Target, a four helix bundle protein from a Bacteroidota bacterium: MEKQQRSQQLIDRAKEQAIAVINLADALPVTRSADVMARQIIRSAASVGANYRAACRARSHAEFVSKMHDVQEEADETQYWLELLFRKGYIERAVYDVIAKEASELTAIFTASYTTARKNRV

Starting nanobody (VHH), numbered sequentially along the chain: QVQLVESGGGLVQAGDSLRLSCAASGLTDNVLFMGWFRQAPGREREFVASILWSSGRTYGTDSVKGRFAISRDNAKNTMYLQMNSLKPEDTAVYYCAAVLRLLRLGLETYWGQGTQVTVSS

In silico complex, binder last:
């Protein structure tokens, strides 16, 4: 697959995950803790795709490595908030299992990309 | 009213294939995802595979990767699970699930009644 096509597919995939997370967050109960966690998870999930898109447009390898570091951190943070929502009882296990699976796969992909980019750093 | 009806289960030999179907009625544009779960005797229900309804992107648990494929037919509001290279450990009741975002009720999970899959060695 051409590099440009692979990058766009991953941008789209991260956006799809962010939309799924937003829909989940909008369905949370109206409580102070749910409001705080909803804000955090929406920010982190949306940031994954936004930072990855920015990384794909980096003007230097150093900028790419820096942006990819942010991408993998935001992806991992999204997993953290999903786990908290589940353990707090705000989302049921069936919902958690589906959304967390994709969050974990994206984290693995972006961590691997970051590790490779960092290794190639001067 | 959302209703999910599974079909396609049965008794098969190890190495055989089965195709499960989940016919959905009453779905709205607010479907977040649909998926397959399974429950073996004495075990908790576990995730098998899912499909994000807006895009058709699919996911599967590690134990079924490469053997099971989830798909959909939007014209028929039907989800499928193609199960290949079946093993005795795949024996379970398979449940179809749909997760909808309902305006005033939050997320709602709808379950089918289940279809038995039995794989003999």
């Amino acid at each position: 697959m051409e590099k440009q096509q692979r990058s766009q597919q991953l941008i789209d995939r991260a956006k799809e995950q962010a939309i799924a997370v937003i829909n989940l967050a909008d369905a949370l109960p109206v409580t102070r803790s749910a409001d705080v966690m909803a804000r955090q998870i929406i920010r982190s999930a949306a940031s994954v795709g936004a930072n990855y898109r920015a990384a794909c447009r980096a003007r230097s390898h150093a900028e790419f490595v820096s942006k990819m570091h942010d991408v993998q951190e935001e992806a991992d943070e999204t997993q953290y908030w999903l786990e908290l929502l589940f353990r707090k009882g705000y989302i049921e296990r069936a919902v958690y299992d589906v959304i967390a699976k994709e969050a974990s796969e994206l984290t693995a992909i972006f961590t691997a990309s970051y590790t490779t980019a960092r290794k190639n750093r001067v | 009213q959302v209703q999910l009806v599974e079909s396609g289960g049965g008794l098969v030999q190890a190495g055989d294939s089965l195709r499960l179907s989940c016919a959905a009625s009453g779905l709205t544009d607010n479907v977040l995802f649909m998926g397959w779960f399974r429950q073996a005797p004495g075990r908790e229900r576990e995730f098998v595979a899912s499909i994000l309804w807006s895009s058709g992107r699919t996911y599967g648990t590690d134990s079924v990767k490469g053997r099971f494929a989830i798909s959909r037919d939007n014209a028929k509001n039907t989800m499928y699970l193609q199960m290949n290279s079946l093993k005795p450990e795949d024996t379970a009741v398979y449940y179809c699930a749909a997760v909808l975002r309902l305006l005033r009720l939050g997320l709602e999970t709808y379950w089918g009644q289940g279809t038995q899959v039995t794989v003999s060695s």

All structures and outcomes described here were predicted by a model and, though plausible, have not been checked by measurement.

## Mutant 1: L32F+F33I+R57E

L32F+F33I+R57E was strongly disfavored by the calculation relative to the starting parent sequence. Binder Leu32 had rested on target Ala20, and Phe33 on target Val95 and Val98, but the mutant could not be placed reliably. Glutamate at 57 may have turned a salt bridge with target Glu16 into repulsion, although no change was isolated.

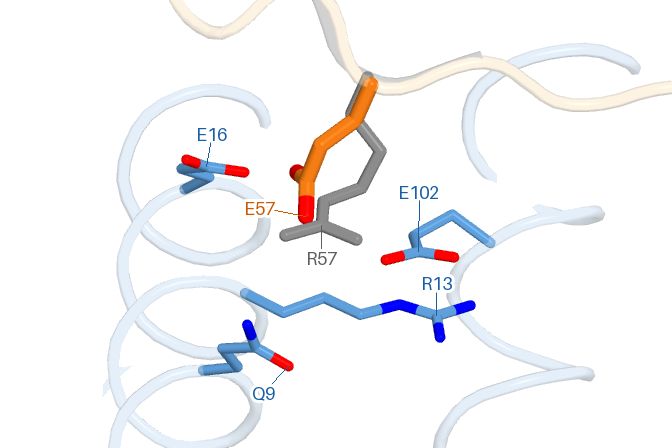
R57E laid onto the parent pose near target Arg13 and Glu16, with the old side chain gray, the new one orange and target residues blue. Only one of the repeated predictions is pictured each time, with dashes for its possible hydrogen bonds; the discussion ignores those that don't recur across predictions.

## Mutant 2: L32M+F33E+S50Q

The calculation strongly disfavored L32M+F33E+S50Q and gave no dependable binding geometry. Binder Phe33 and Ser50 had both lain against target Val98. A charge and a longer polar side chain probably suited this nonpolar surface poorly, but their effects could not be separated from that of L32M.

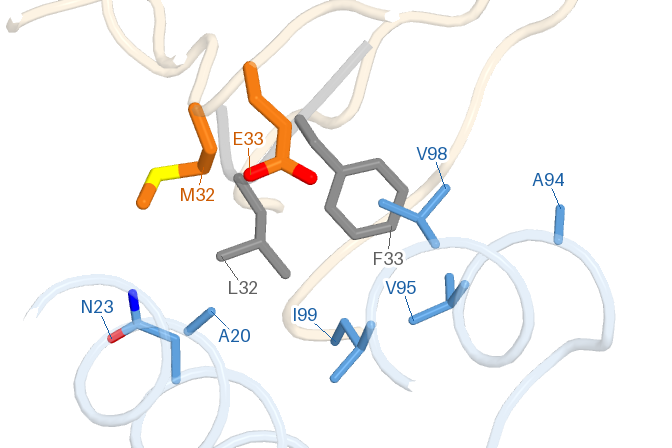
F33E and L32M near target Ala20, Val95 and Val98.

## Mutant 3: L107G

L107G was disfavored. Leu107, in the binder's CDR3, had covered a hydrophobic patch formed by target Leu24, Ala27 and Val95. With glycine the binder's placement became uncertain, plausibly because the patch was left uncovered and the loop was more flexible.

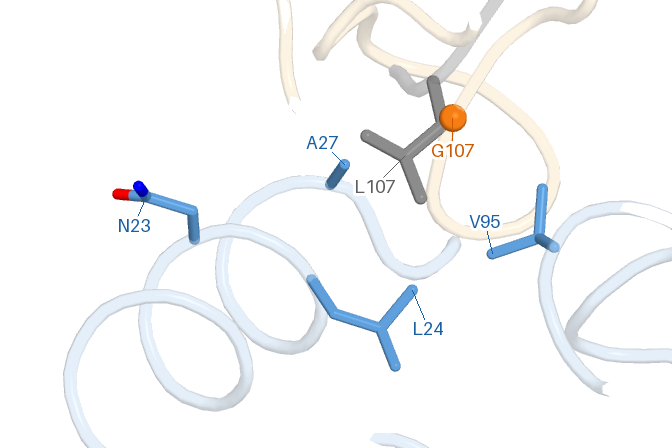
L107G near target Leu24, Ala27 and Val95.

## Mutant 4: F33Y+S50R+S55D

F33Y+S50R+S55D was heavily disfavored, and no reliable complex emerged. Binder Ser55 had hydrogen-bonded to target Glu16, which aspartate could repel. Arginine at 50 might also have crowded target Val98, while tyrosine at 33 added a hydroxyl near the same nonpolar surface.

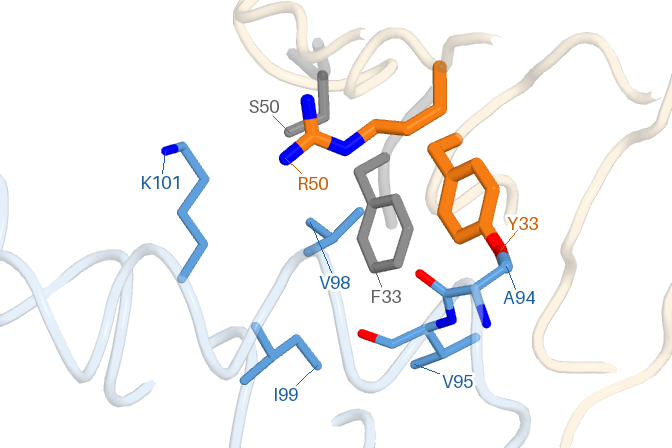
F33Y and S50R near target Val95, Val98 and Lys101.

## Mutant 5: L107F

L107F was neither favored nor disfavored, and was not retained. Phenylalanine kept the contacts with target Leu24, Ala27 and Val95 and also reached Ile91. That gain may have been offset as binder Leu32 left target Ala20 and binder Trp111 left target Ala94.

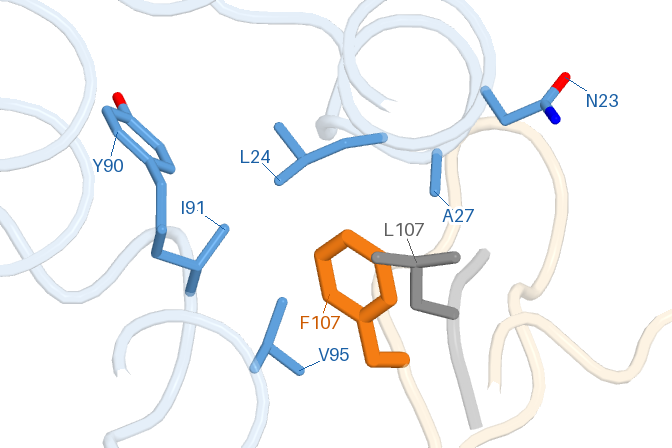
L107F near target Leu24, Ala27, Ile91 and Val95.

## Mutant 6: F33M+R57E+Y59R

The calculation strongly disfavored F33M+R57E+Y59R, leaving its orientation unresolved. Binder Tyr59 had lain against target Lys101 and hydrogen-bonded to Glu102. The mutant removed that ring, the Phe33 ring and the arginine paired with target Glu16, so the cause could not be assigned.

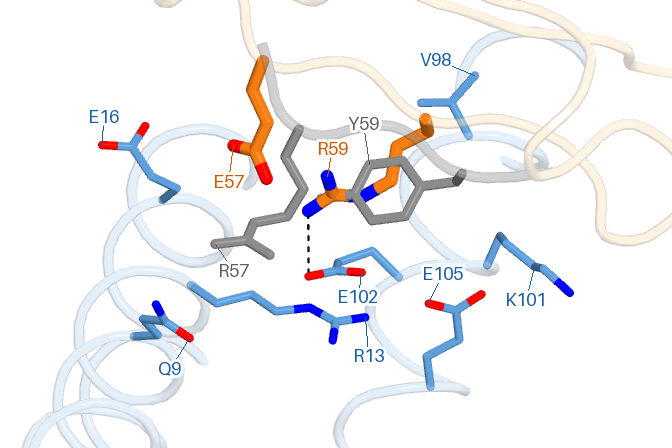
Y59R and R57E near target Arg13, Glu16, Lys101 and Glu102.

## Mutant 7: R101K

R101K came out level with the parent sequence and was not kept. Binder Arg101 had touched target Asn23 and formed a salt bridge with Asp26. Lysine instead hydrogen-bonded to Asn23 and reached Ala27, while binder Leu32 lost target Ala20. These exchanges apparently balanced.

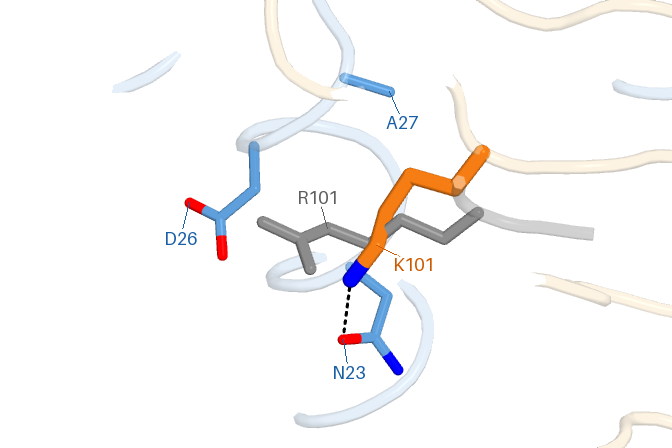
R101K near target Asn23, Asp26 and Ala27.

## Mutant 8: R101H

The calculation was indifferent to R101H, and arginine stayed. Histidine only grazed target Asn23, Asp26 and Ala27, and binder Ser55 lost its packing against target Glu16. The salt bridge to Asp26 therefore seemed to contribute little.

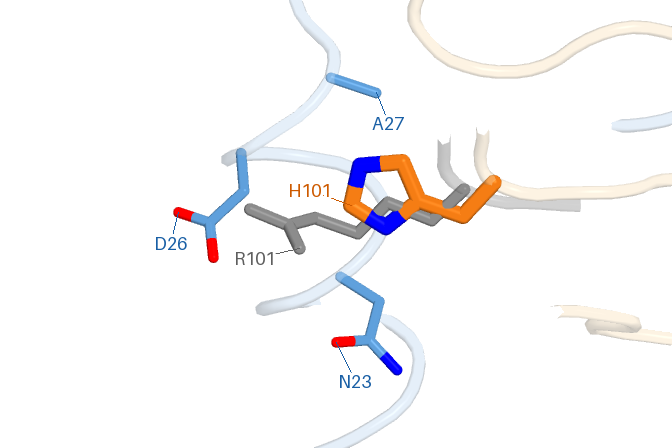
R101H near target Asn23, Asp26 and Ala27.

## Mutant 9: L52I

L52I made no appreciable difference and was not adopted. Leucine, in the binder's CDR2, had brushed target Glu16 and Ala20, whereas isoleucine brushed Val98. One marginal contact thus replaced others, and binder Leu32 again left target Ala20 at no evident cost.

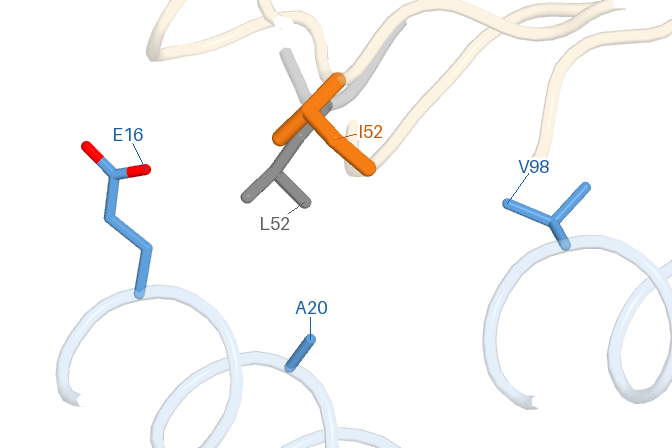
L52I near target Glu16, Ala20 and Val98.

## Mutant 10: S50F+R57E+L107V

S50F+R57E+L107V was strongly disfavored and yielded no trustworthy pose. Possible causes were a bulky ring against target Val98, a reversed charge beside target Glu16 and a shorter side chain over target Leu24. Every mutant containing R57E had fared badly, but always alongside other changes.

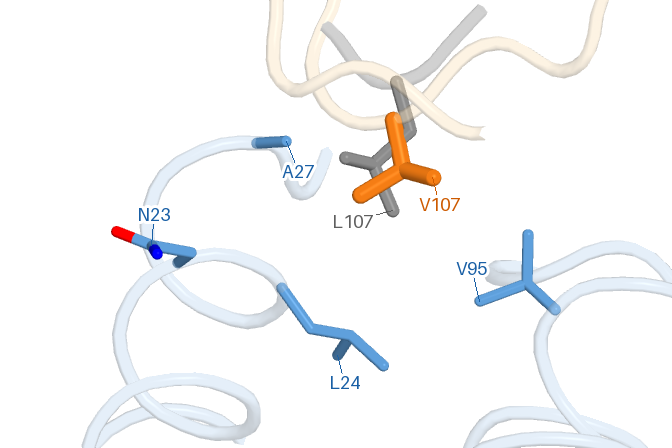
L107V laid onto the parent pose near target Leu24, Ala27 and Val95.

## Mutant 11: L102Y

L102Y was strongly favored by the calculation and entered the parent sequence. Leucine had made no stable target contact, and tyrosine only skimmed target Ala27. However, the backbones of binder Arg104 and Leu105 gained hydrogen bonds to the Ala27 backbone, suggesting that tyrosine acted indirectly by shaping CDR3.

These bonds apparently outweighed the lost contacts of binder Leu32 with target Ala20 and binder Phe47 with target Asp97, as well as the approach of binder Asp62 to the like-charged target Glu105.

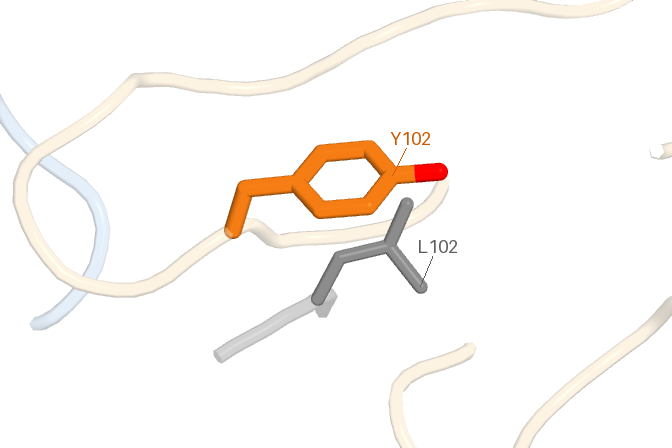
L102Y, with no target residue near enough to be drawn.

## Mutant 12: W53A

W53A was favored over the new parent sequence and carried forward. Neither tryptophan nor alanine touched the target consistently. Binder Lys65 moved away from target Lys101, perhaps easing repulsion, but the contacts did not clearly explain the result.

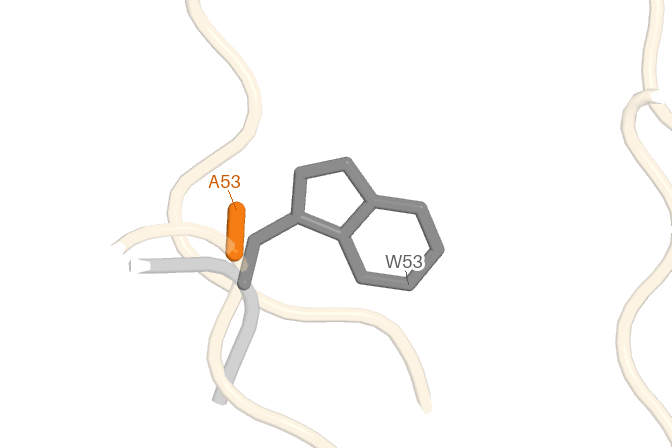
W53A, with no target residue within drawing range.

## Mutant 13: L52R

The calculation disfavored L52R. Binder Leu52 by now rested on target Ala20, and arginine traded this for a hydrogen bond to Gln17. Binder Ser54 and Ser55 gained hydrogen bonds to target Glu16, and Phe47 regained target Asp97, but binder Arg57 lost its Glu16 salt bridge. The gains apparently did not repay the lost packing and charge pair.

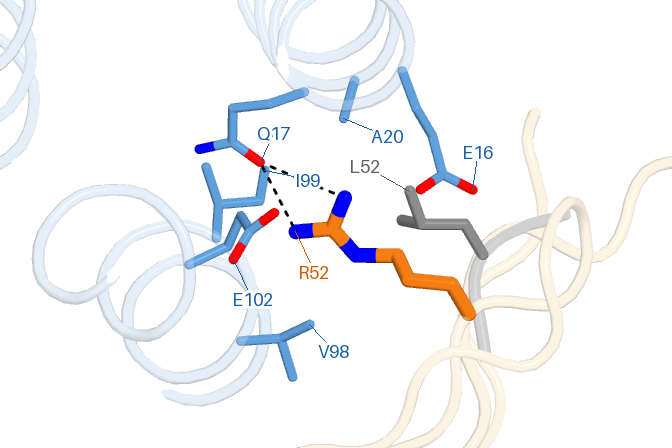
L52R near target Glu16, Gln17 and Ala20.

## Mutant 14: L107W

L107W was strongly disfavored. Tryptophan kept leucine's contacts with target Leu24, Ala27, Ile91 and Val95 and added Leu28. Yet binder Arg104 and Leu105 lost their backbone bonds to target Ala27, and binder Leu52 left target Ala20. The large ring probably displaced CDR3, costing more than the extra packing returned.

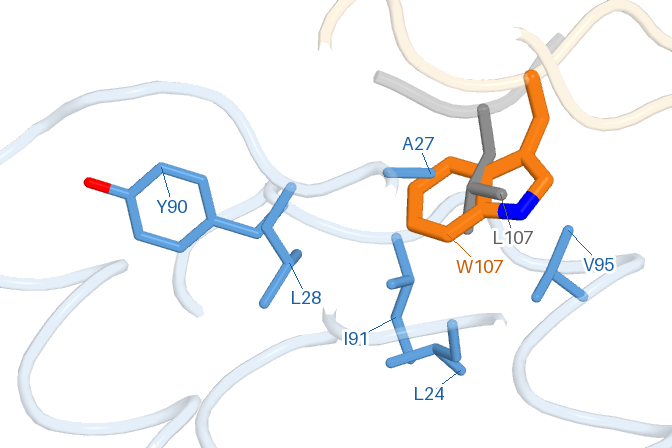
L107W near target Leu24, Ala27, Leu28, Ile91 and Val95.

## Mutant 15: L32Y+R101A+T109V

L32Y+R101A+T109V was favored and became the parent sequence. Binder Leu32 had at this stage contacted only target Asn23, whereas tyrosine spread across Ala20, Asn23 and Leu24 and hydrogen-bonded to the Ala20 backbone. Alanine's small side chain plausibly left room on that helix for a ring.

Binder Ala101 gave up most of arginine's contact with target Asn23 and Ala27. Valine at 109 replaced a hydrogen bond to target Glu92 with packing against Glu92 and Ala94, while binder Leu107 lost target Ile91. No single change could be credited.

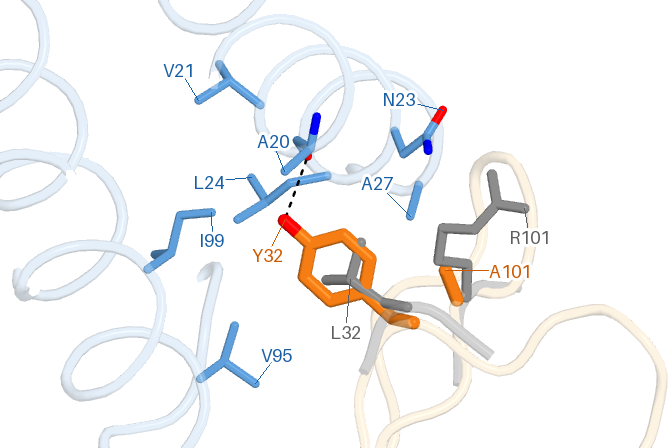
L32Y and R101A near target Ala20, Asn23, Leu24 and Ala27.

## Mutant 16: Y32W+L52K+Y102K

Y32W+L52K+Y102K was heavily disfavored, and the binder shifted on the target. Its Trp32 touched target Ala20 and Ile99 without tyrosine's hydrogen bond, its Lys52 left target Ala20 to pair with Glu16, and its Lys102 made no lasting contact.

Binder Glu44 gained a salt bridge to target Arg93, but binder Phe33 lost target Val95 and Ser50 lost target Val98. The new charge pairs seemingly could not compensate for the disturbed packing.

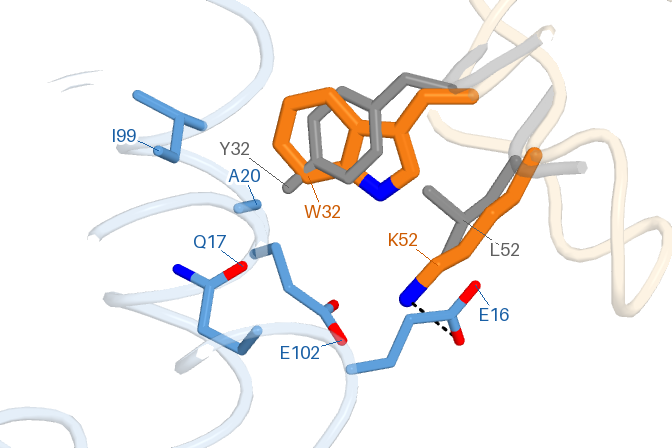
Y32W and L52K near target Glu16, Ala20 and Ile99, with the parent binder laid onto the new pose.

## Final design and predicted preferences

The best design, L32Y+W53A+R101A+L102Y+T109V, was strongly favored over the start and had a confidently predicted interface. Its sequence was: QVQLVESGGGLVQAGDSLRLSCAASGLTDNVYFMGWFRQAPGREREFVASILASSGRTYGTDSVKGRFAISRDNAKNTMYLQMNSLKPEDTAVYYCAAVLAYLRLGLEVYWGQGTQVTVSS

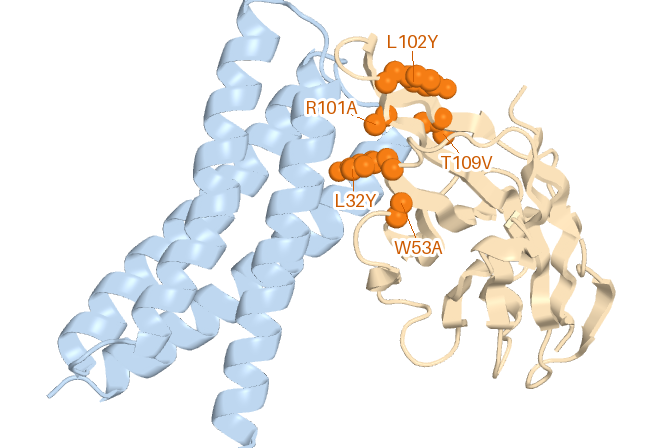
The final complex, with the target pale blue, the binder pale orange and side chains differing from the start as orange spheres.

The predictions favored nonpolar cover for target Ala94, Val95 and Val98, supplied by binder Phe33, Phe37, Phe47, Val99, Val109 and Trp111, together with a small serine at 50. On the target helix spanning Ala20 to Ala27, they favored a design with tyrosine at 32 and leucines at 52 and 107. Tyrosine at 102 was strongly preferred, probably because it helped the CDR3 backbone bond to target Ala27. Binder Arg57, Asp62 and Lys65 paired with target Glu16, Lys101 and Glu105, respectively, while alanine sufficed at 53 and 101.

The calculation disfavored glycine or tryptophan at 107, arginine at 52, and the combinations that replaced Phe33, enlarged Ser50 or reversed the charge of Arg57. Added contacts were not rewarded when they came at the expense of existing hydrophobic packing or the CDR3 backbone bonds.